User: The target is an ErfK/YbiS/YcfS/YnhG family protein from Sediminispirochaeta smaragdinae: MIMSWNRREKKLVCGNRKIPCSCIVRNELNGWRPLANKPAQDEVVRSLPENIPYMPRPFPVGRWNVGRPVPRSHPYKAPYYIPTDAFQMLPRWELDDDGGYLRETEDMVRDEDYGLHCSSSNTTLGCIRITKEKDLLWMVEKINRTLDTGEKVYLEVAA

The starting nanobody, numbered sequentially, is: QVQLVESGGGLVQAGGSLRLSCAASGFDVEFFRFAWYRQAPGKEREWVAAISKFGTTIKYADSVKGRFTISRDNAKNTVYLQMNSLKPEDTAVYYCYVRSGDRYWGQGTQVTVSA

The two are predicted to dock like this:
């Protein structure tokens, strides 16, 4: 099964349906947070490679594998996350000692963890936001049924 | 129904080796980051190693760097921790961890290293 989305469109094609969606990217660095006034970042950050600051960009153009949806119980991101293997190379930013934005550098970082989900926020860090929970649940069922047959699921993203 | 099942723990003499396995079900391991943690008696659970999705980034705690190797086999839907040059201070229950959205822990597997 191939899902398709043109980044200029507010609807994603999945099966015989056009699903309302958005990808309005936050204007804040990802991969790093200023130290002052940000106490909640430490545990998640410590369990994985050091954050490398970069500016988030929209879900990358390409054809990506879609993995089995996983449950989420978090009140703002429930009920599922639909993972993909999507990635893109983004410029690393240089920061000052206080975490202010100095400049893009020539160094590149691999930005990953692009997927599909519902959110109460209108913006994301590059994931595709499915506007309605009922549509997400329908997509989850469709993806699971397809994967259960041994057929692969793809997401095609066009500019 | 996400589930993680660890195996491969046991008793080993100092200088020995063990390979831990974390078999996942209900999701595909290649799409998620995994970590190993360990907990010694009377201590807090501590991070040991992590692997990014697709294996592009791997990190270790300083205490295990150069001795332990985290890896994954996507075809078997399994994550591994190869532990070499084991020391008595490596004695702990080892846990596999994934945050796929919610946080999931395995049941743990006991590793005991005798002097």

Every verdict on binding, like every structure, is computed rather than measured. What does the nanobody mutation K53Y do?

Reply: Lys53 lies against target Glu112 and forms a salt bridge with target Asp113. Predicted affinity is about unchanged, so the parent sequence stays. Tyrosine hydrogen-bonds to both residues, which may offset the lost charge pair.

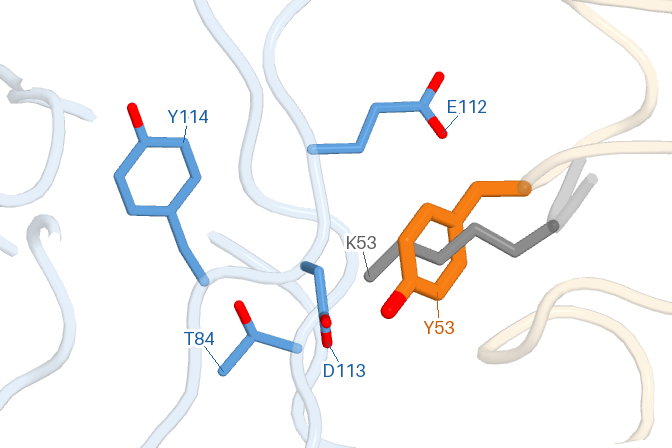
K53Y near target Glu112 and Asp113, with the old side chain gray, the new one orange and target residues blue. Dashes in these pictures mark polar contacts in a single prediction; the discussion ignores those that don't recur across predictions.

User: What about F31Q with F54H?

Reply: Phe31 rests on the target patch spanning Asn65 to Gly67 and Pro83 to Asp85, and Phe54 also meets that aspartate. This mutant is far less likely to bind, by the model. It finds no reliable pose. Losing Phe31's broad packing is a plausible cause, but the two mutations cannot be separated.

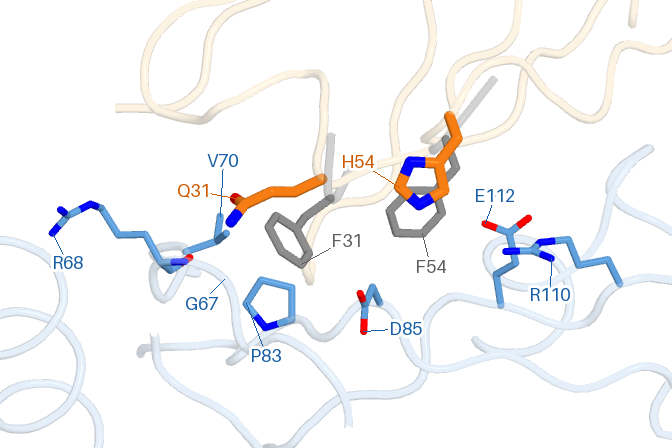
F31Q and F54H near target Gly67, Pro83 and Asp85.

User: And G26L with K59M?

Reply: Gly26 only grazes target Arg68, as Lys59 does target Leu48 and Glu50. The pair is predicted to be harmful. The nanobody's placement becomes uncertain, which such faint contacts do not explain.

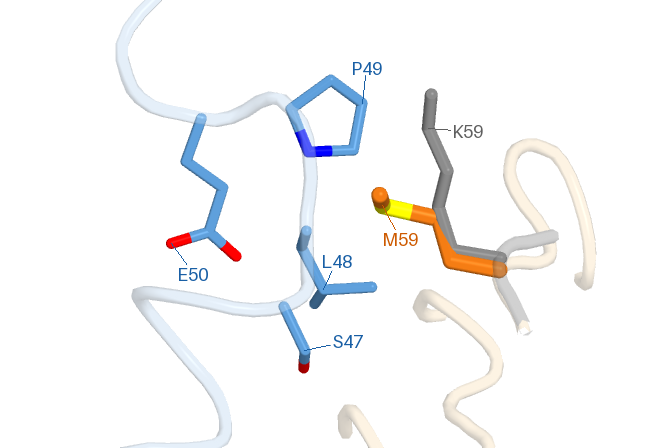
K59M near target Leu48 and Glu50.

User: How does S100T fare?

Reply: Ser100, in CDR3, sits against target Val70. The mutant is predicted to bind better and becomes the parent sequence. Threonine keeps that contact and adds a hydrogen bond from its backbone to target Arg72, perhaps because its branched side chain steadies the loop.

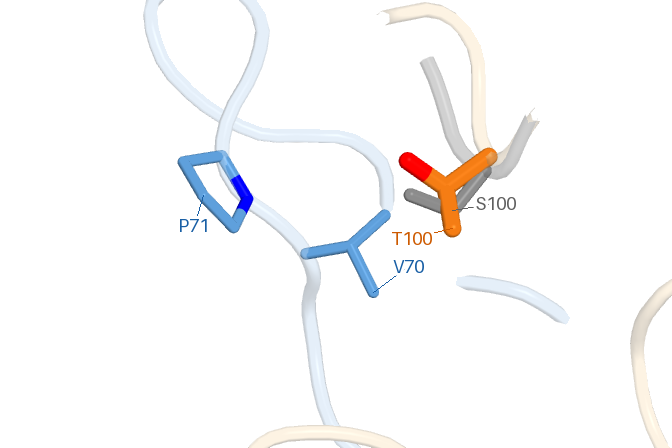
S100T beside target Val70 and Pro71.

User: What if K53Y comes with R103H?

Reply: Lys53 still pairs with target Asp113, while Arg103 just brushes target Asp42. Predicted affinity is lower. The nanobody shifts, leaving Tyr53 against target Glu112 without hydrogen bonds and His103 faintly touching target Pro39. Binder Asp28 also loses its bond to target Arg68. K53Y alone is harmless in the starting sequence, so R103H or the combination may be responsible.

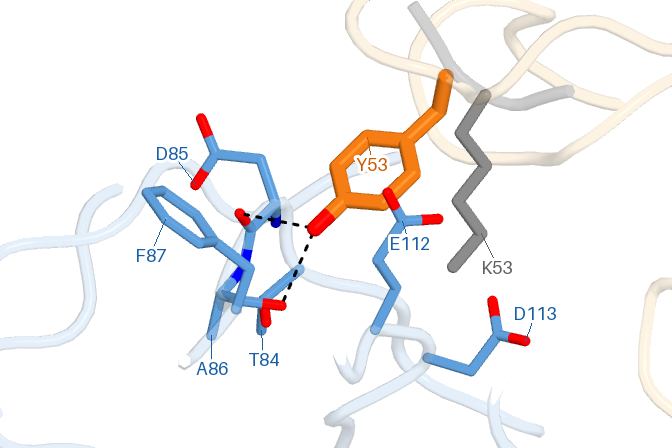
K53Y near target Asp85, Glu112 and Asp113.

User: What happens with F31T?

Reply: Phe31 covers the patch around target Gly67 and Pro83. This mutation is predicted to destabilize the complex greatly. No dependable pose emerges, probably because threonine is too small to replace the ring's broad surface.

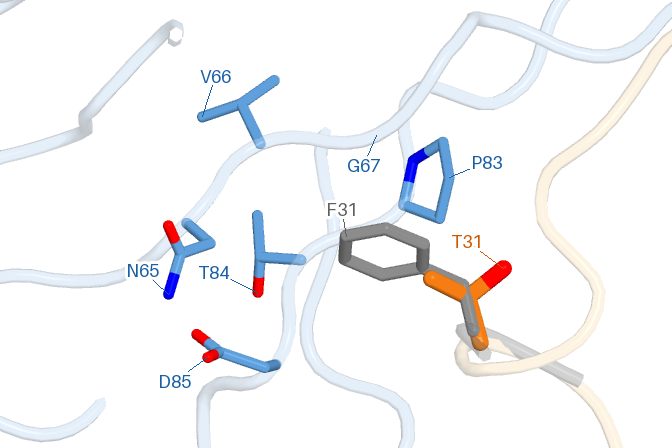
F31T laid onto the parent's pose, near target Gly67 and Pro83.

User: And R33Y?

Reply: Arg33 touches target Leu48 and forms salt bridges with target Glu50, Glu112 and Asp113. The swap is predicted to be harmless, though it is not carried forward. Tyrosine retains only the leucine contact, and the contacts leave unexplained why losing the bridges costs so little.

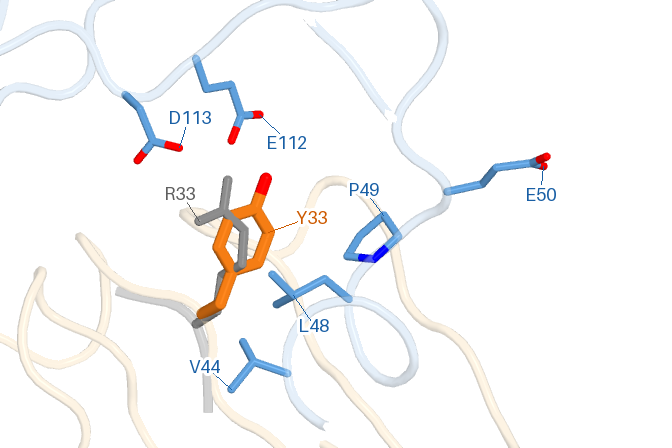
R33Y among target Leu48, Glu50, Glu112 and Asp113.

User: What about F31I with Y104V?

Reply: Phe31 occupies its usual patch, and Tyr104 scarcely reaches target Pro71. The mutant is predicted to bind far worse, with no trustworthy pose. Given F31T, the missing ring at position 31 is the likelier cause, although Y104V may contribute.

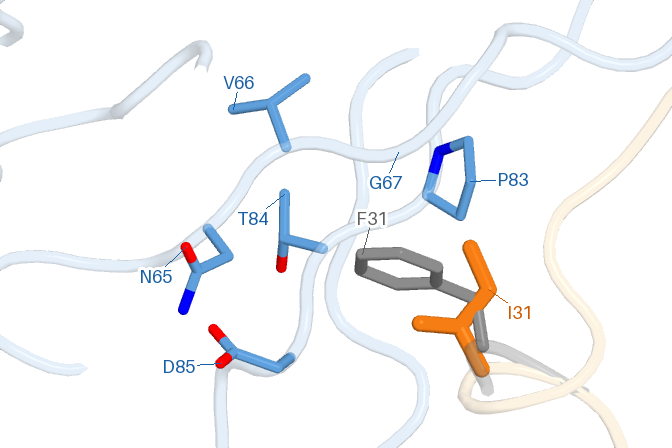
F31I laid onto the parent's pose, near target Gly67 and Pro83.

User: What does T100V do?

Reply: Thr100 contacts target Val70, and its backbone bonds to target Arg72. Predicted affinity is much lower. Valine preserves the packing but loses the bond. Since the two side chains have similar shapes, the hydroxyl may help position the loop.

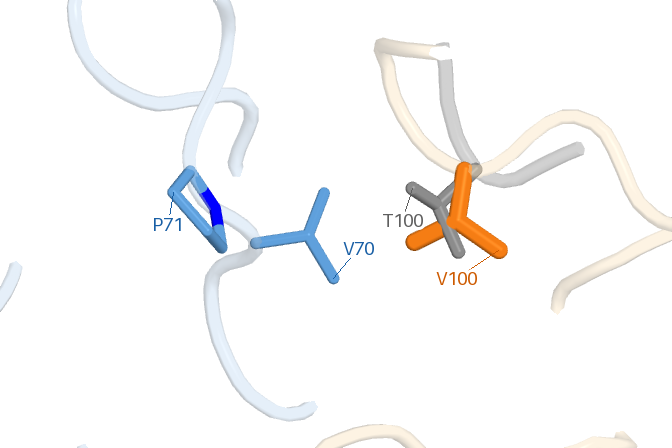
T100V beside target Val70 and Pro71.

User: How about K53Q with T56Y?

Reply: Lys53 has its salt bridge to target Asp113, and Thr56 only skims target Arg110. Together the mutations are predicted to stabilize the complex, and both enter the parent sequence. Gln53 hydrogen-bonds to the backbones of target Thr84 and Asp113, and through its own backbone to target Glu112. Tyr56 lies against target Arg110. Either gain could outweigh losing the bridge and binder Asp28's bond to target Arg68.

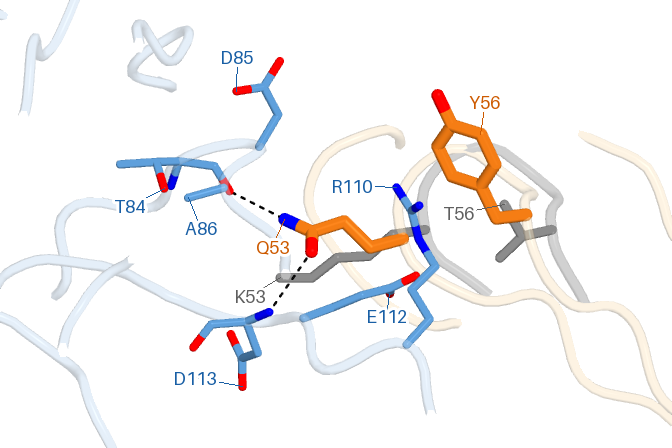
K53Q and T56Y near target Thr84, Arg110, Glu112 and Asp113.

User: And F31Y with F54S?

Reply: Both phenylalanines touch target Asp85, with Phe31 spanning the wider patch. This mutant is more likely to bind, by the model, and becomes the parent sequence. Tyr31 keeps the patch except target Asn65, while Ser54 hydrogen-bonds to target Arg110 and Glu112. Preserving one ring while adding a small polar group near charged residues may explain the gain, though neither mutation is tested alone.

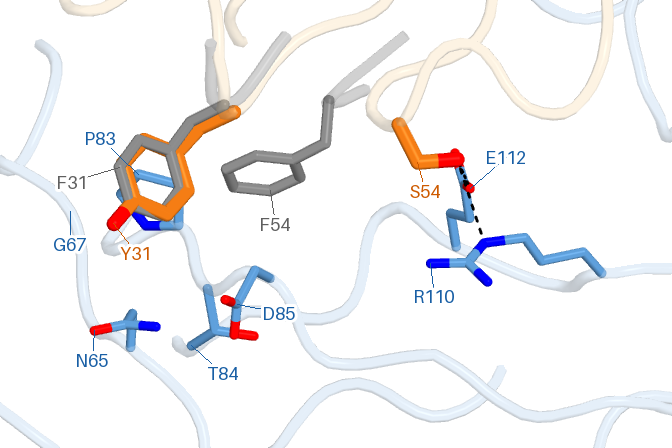
F31Y and F54S near target Pro83, Asp85, Arg110 and Glu112.

User: What comes of Y31L?

Reply: Tyr31 covers target Val66, Gly67 and Pro83 to Asp85. Leucine is predicted to be harmful. It loses target Val66 and Thr84, suggesting that a nonpolar side chain needs the reach of a flat ring here.

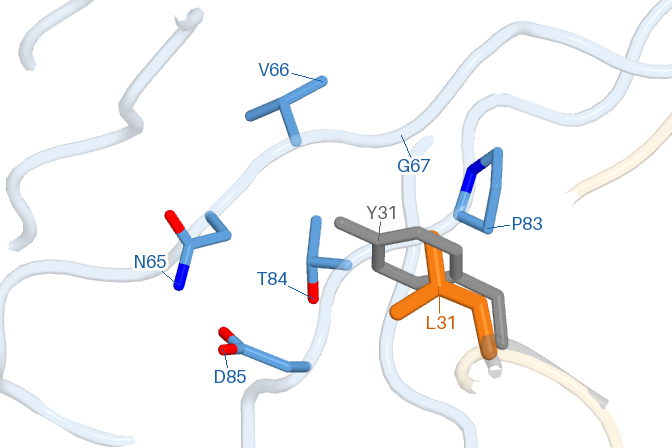
Y31L near target Val66, Gly67, Pro83 and Thr84.

User: What about T57Y?

Reply: Thr57, in CDR2, touches target Pro49. Predicted affinity is higher, so Tyr57 joins the parent sequence. It packs against target Leu48, Pro49 and Arg110 and hydrogen-bonds to that arginine's backbone. Binder Arg33 gains bonds to the target backbone at Val45 and Arg46, as does binder Tyr37 at Asp42. Bridging two target segments probably seats the nanobody more snugly.

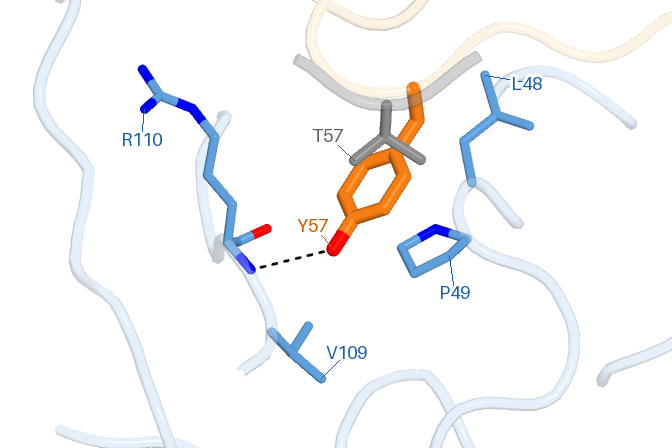
T57Y near target Leu48, Pro49 and Arg110.

User: And S52H?

Reply: Ser52 hydrogen-bonds to target Glu112. The mutant is predicted to bind worse. Histidine rests on target Leu48 instead, and binder Gln53 loses its bonds to target Thr84 and Glu112, despite gaining one to target Asp113. The added bulk seems to disturb this polar network.

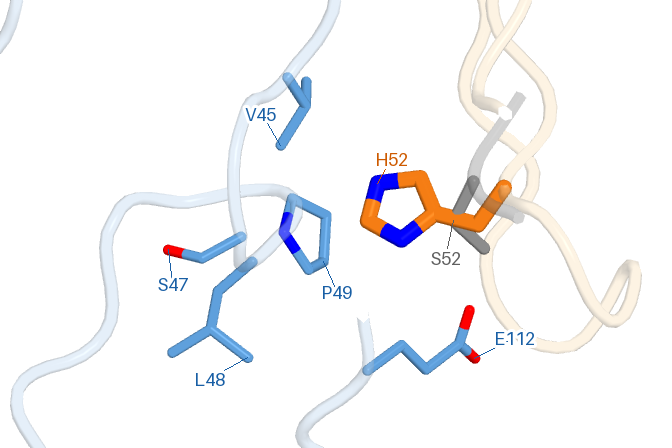
S52H near target Leu48 and Glu112.

User: How do R99L and R103P fare together?

Reply: Arg99 forms a salt bridge with target Glu43 but presses against the like-charged target Arg46. Arg103 pairs with target Asp42 and Glu43. Predicted affinity hardly moves, and the parent sequence stays. Leu99 merely brushes target Val45, and Pro103 makes no lasting contact. Relief of repulsion may balance the lost bridges.

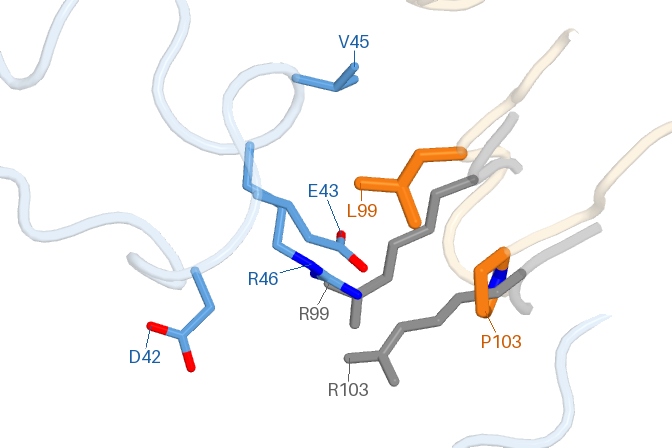
R99L and R103P near target Asp42, Glu43 and Arg46.

User: What does F27M do?

Reply: Phe27 now makes only glancing contact with target Val70. The mutation is predicted to be harmless but is not kept. Methionine touches that valine just as lightly, suggesting a peripheral position.

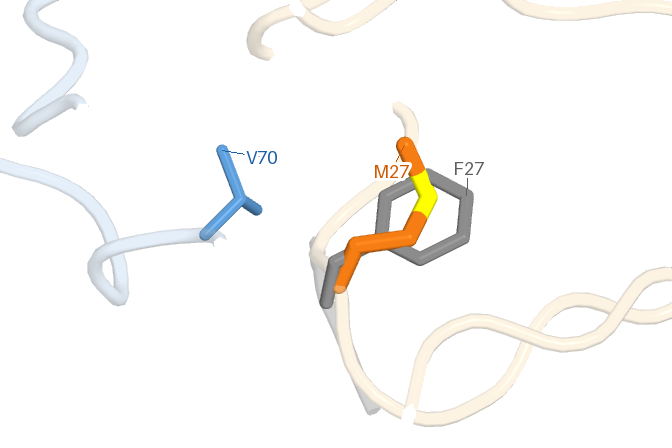
F27M beside target Val70.

User: And S52F?

Reply: Ser52 still bonds to target Glu112. Phenylalanine is predicted to destabilize the complex. It trades that bond for packing on target Glu50, while binder Arg33 loses its bonds to target Val45 and Arg46. As with histidine, a ring seems a poor substitute for the small hydroxyl group.

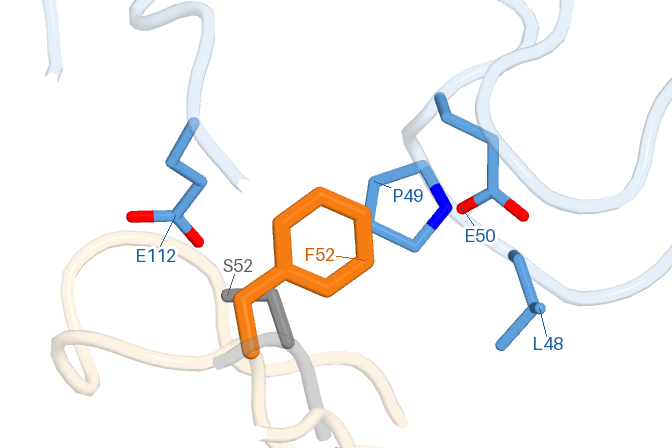
S52F near target Glu50 and Glu112.

User: Which design is best overall?

Reply: The mutant carrying F31Y, K53Q, F54S, T56Y, T57Y and S100T is predicted to bind far better than the start: QVQLVESGGGLVQAGGSLRLSCAASGFDVEYFRFAWYRQAPGKEREWVAAISQSGYYIKYADSVKGRFTISRDNAKNTVYLQMNSLKPEDTAVYYCYVRTGDRYWGQGTQVTVSA

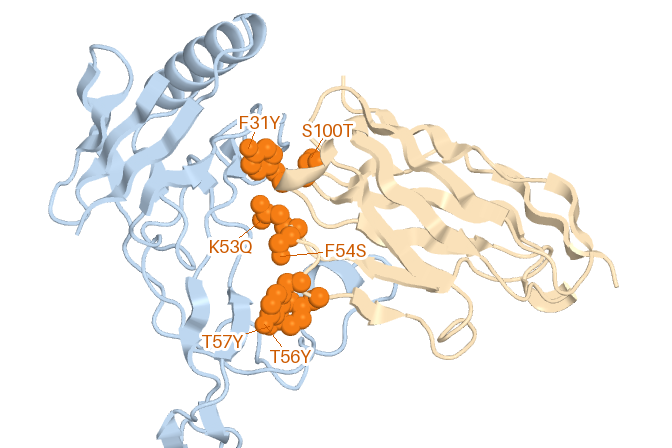
The final complex, with the target pale blue, the binder pale orange and mutated side chains as orange spheres.

User: What does this target want from a binder?

Reply: The predictions favor an aromatic ring at binder position 31, over target Gly67 and Pro83, and threonine at binder position 100, beside target Val70. In CDR2 they favor Ser52, Gln53 and Ser54 hydrogen-bonding around target Glu112, with Tyr56 and Tyr57 against target Arg110. The support for Gln53, Ser54 and Tyr56 comes only from paired mutations.

Packing and hydrogen bonds appear to matter more than the salt bridges of binder residues 33, 53, 99 and 103, which can be replaced at little predicted cost. The choices to avoid, by the model, are a nonaromatic side chain at 31, a bulky ring at 52 and valine at 100.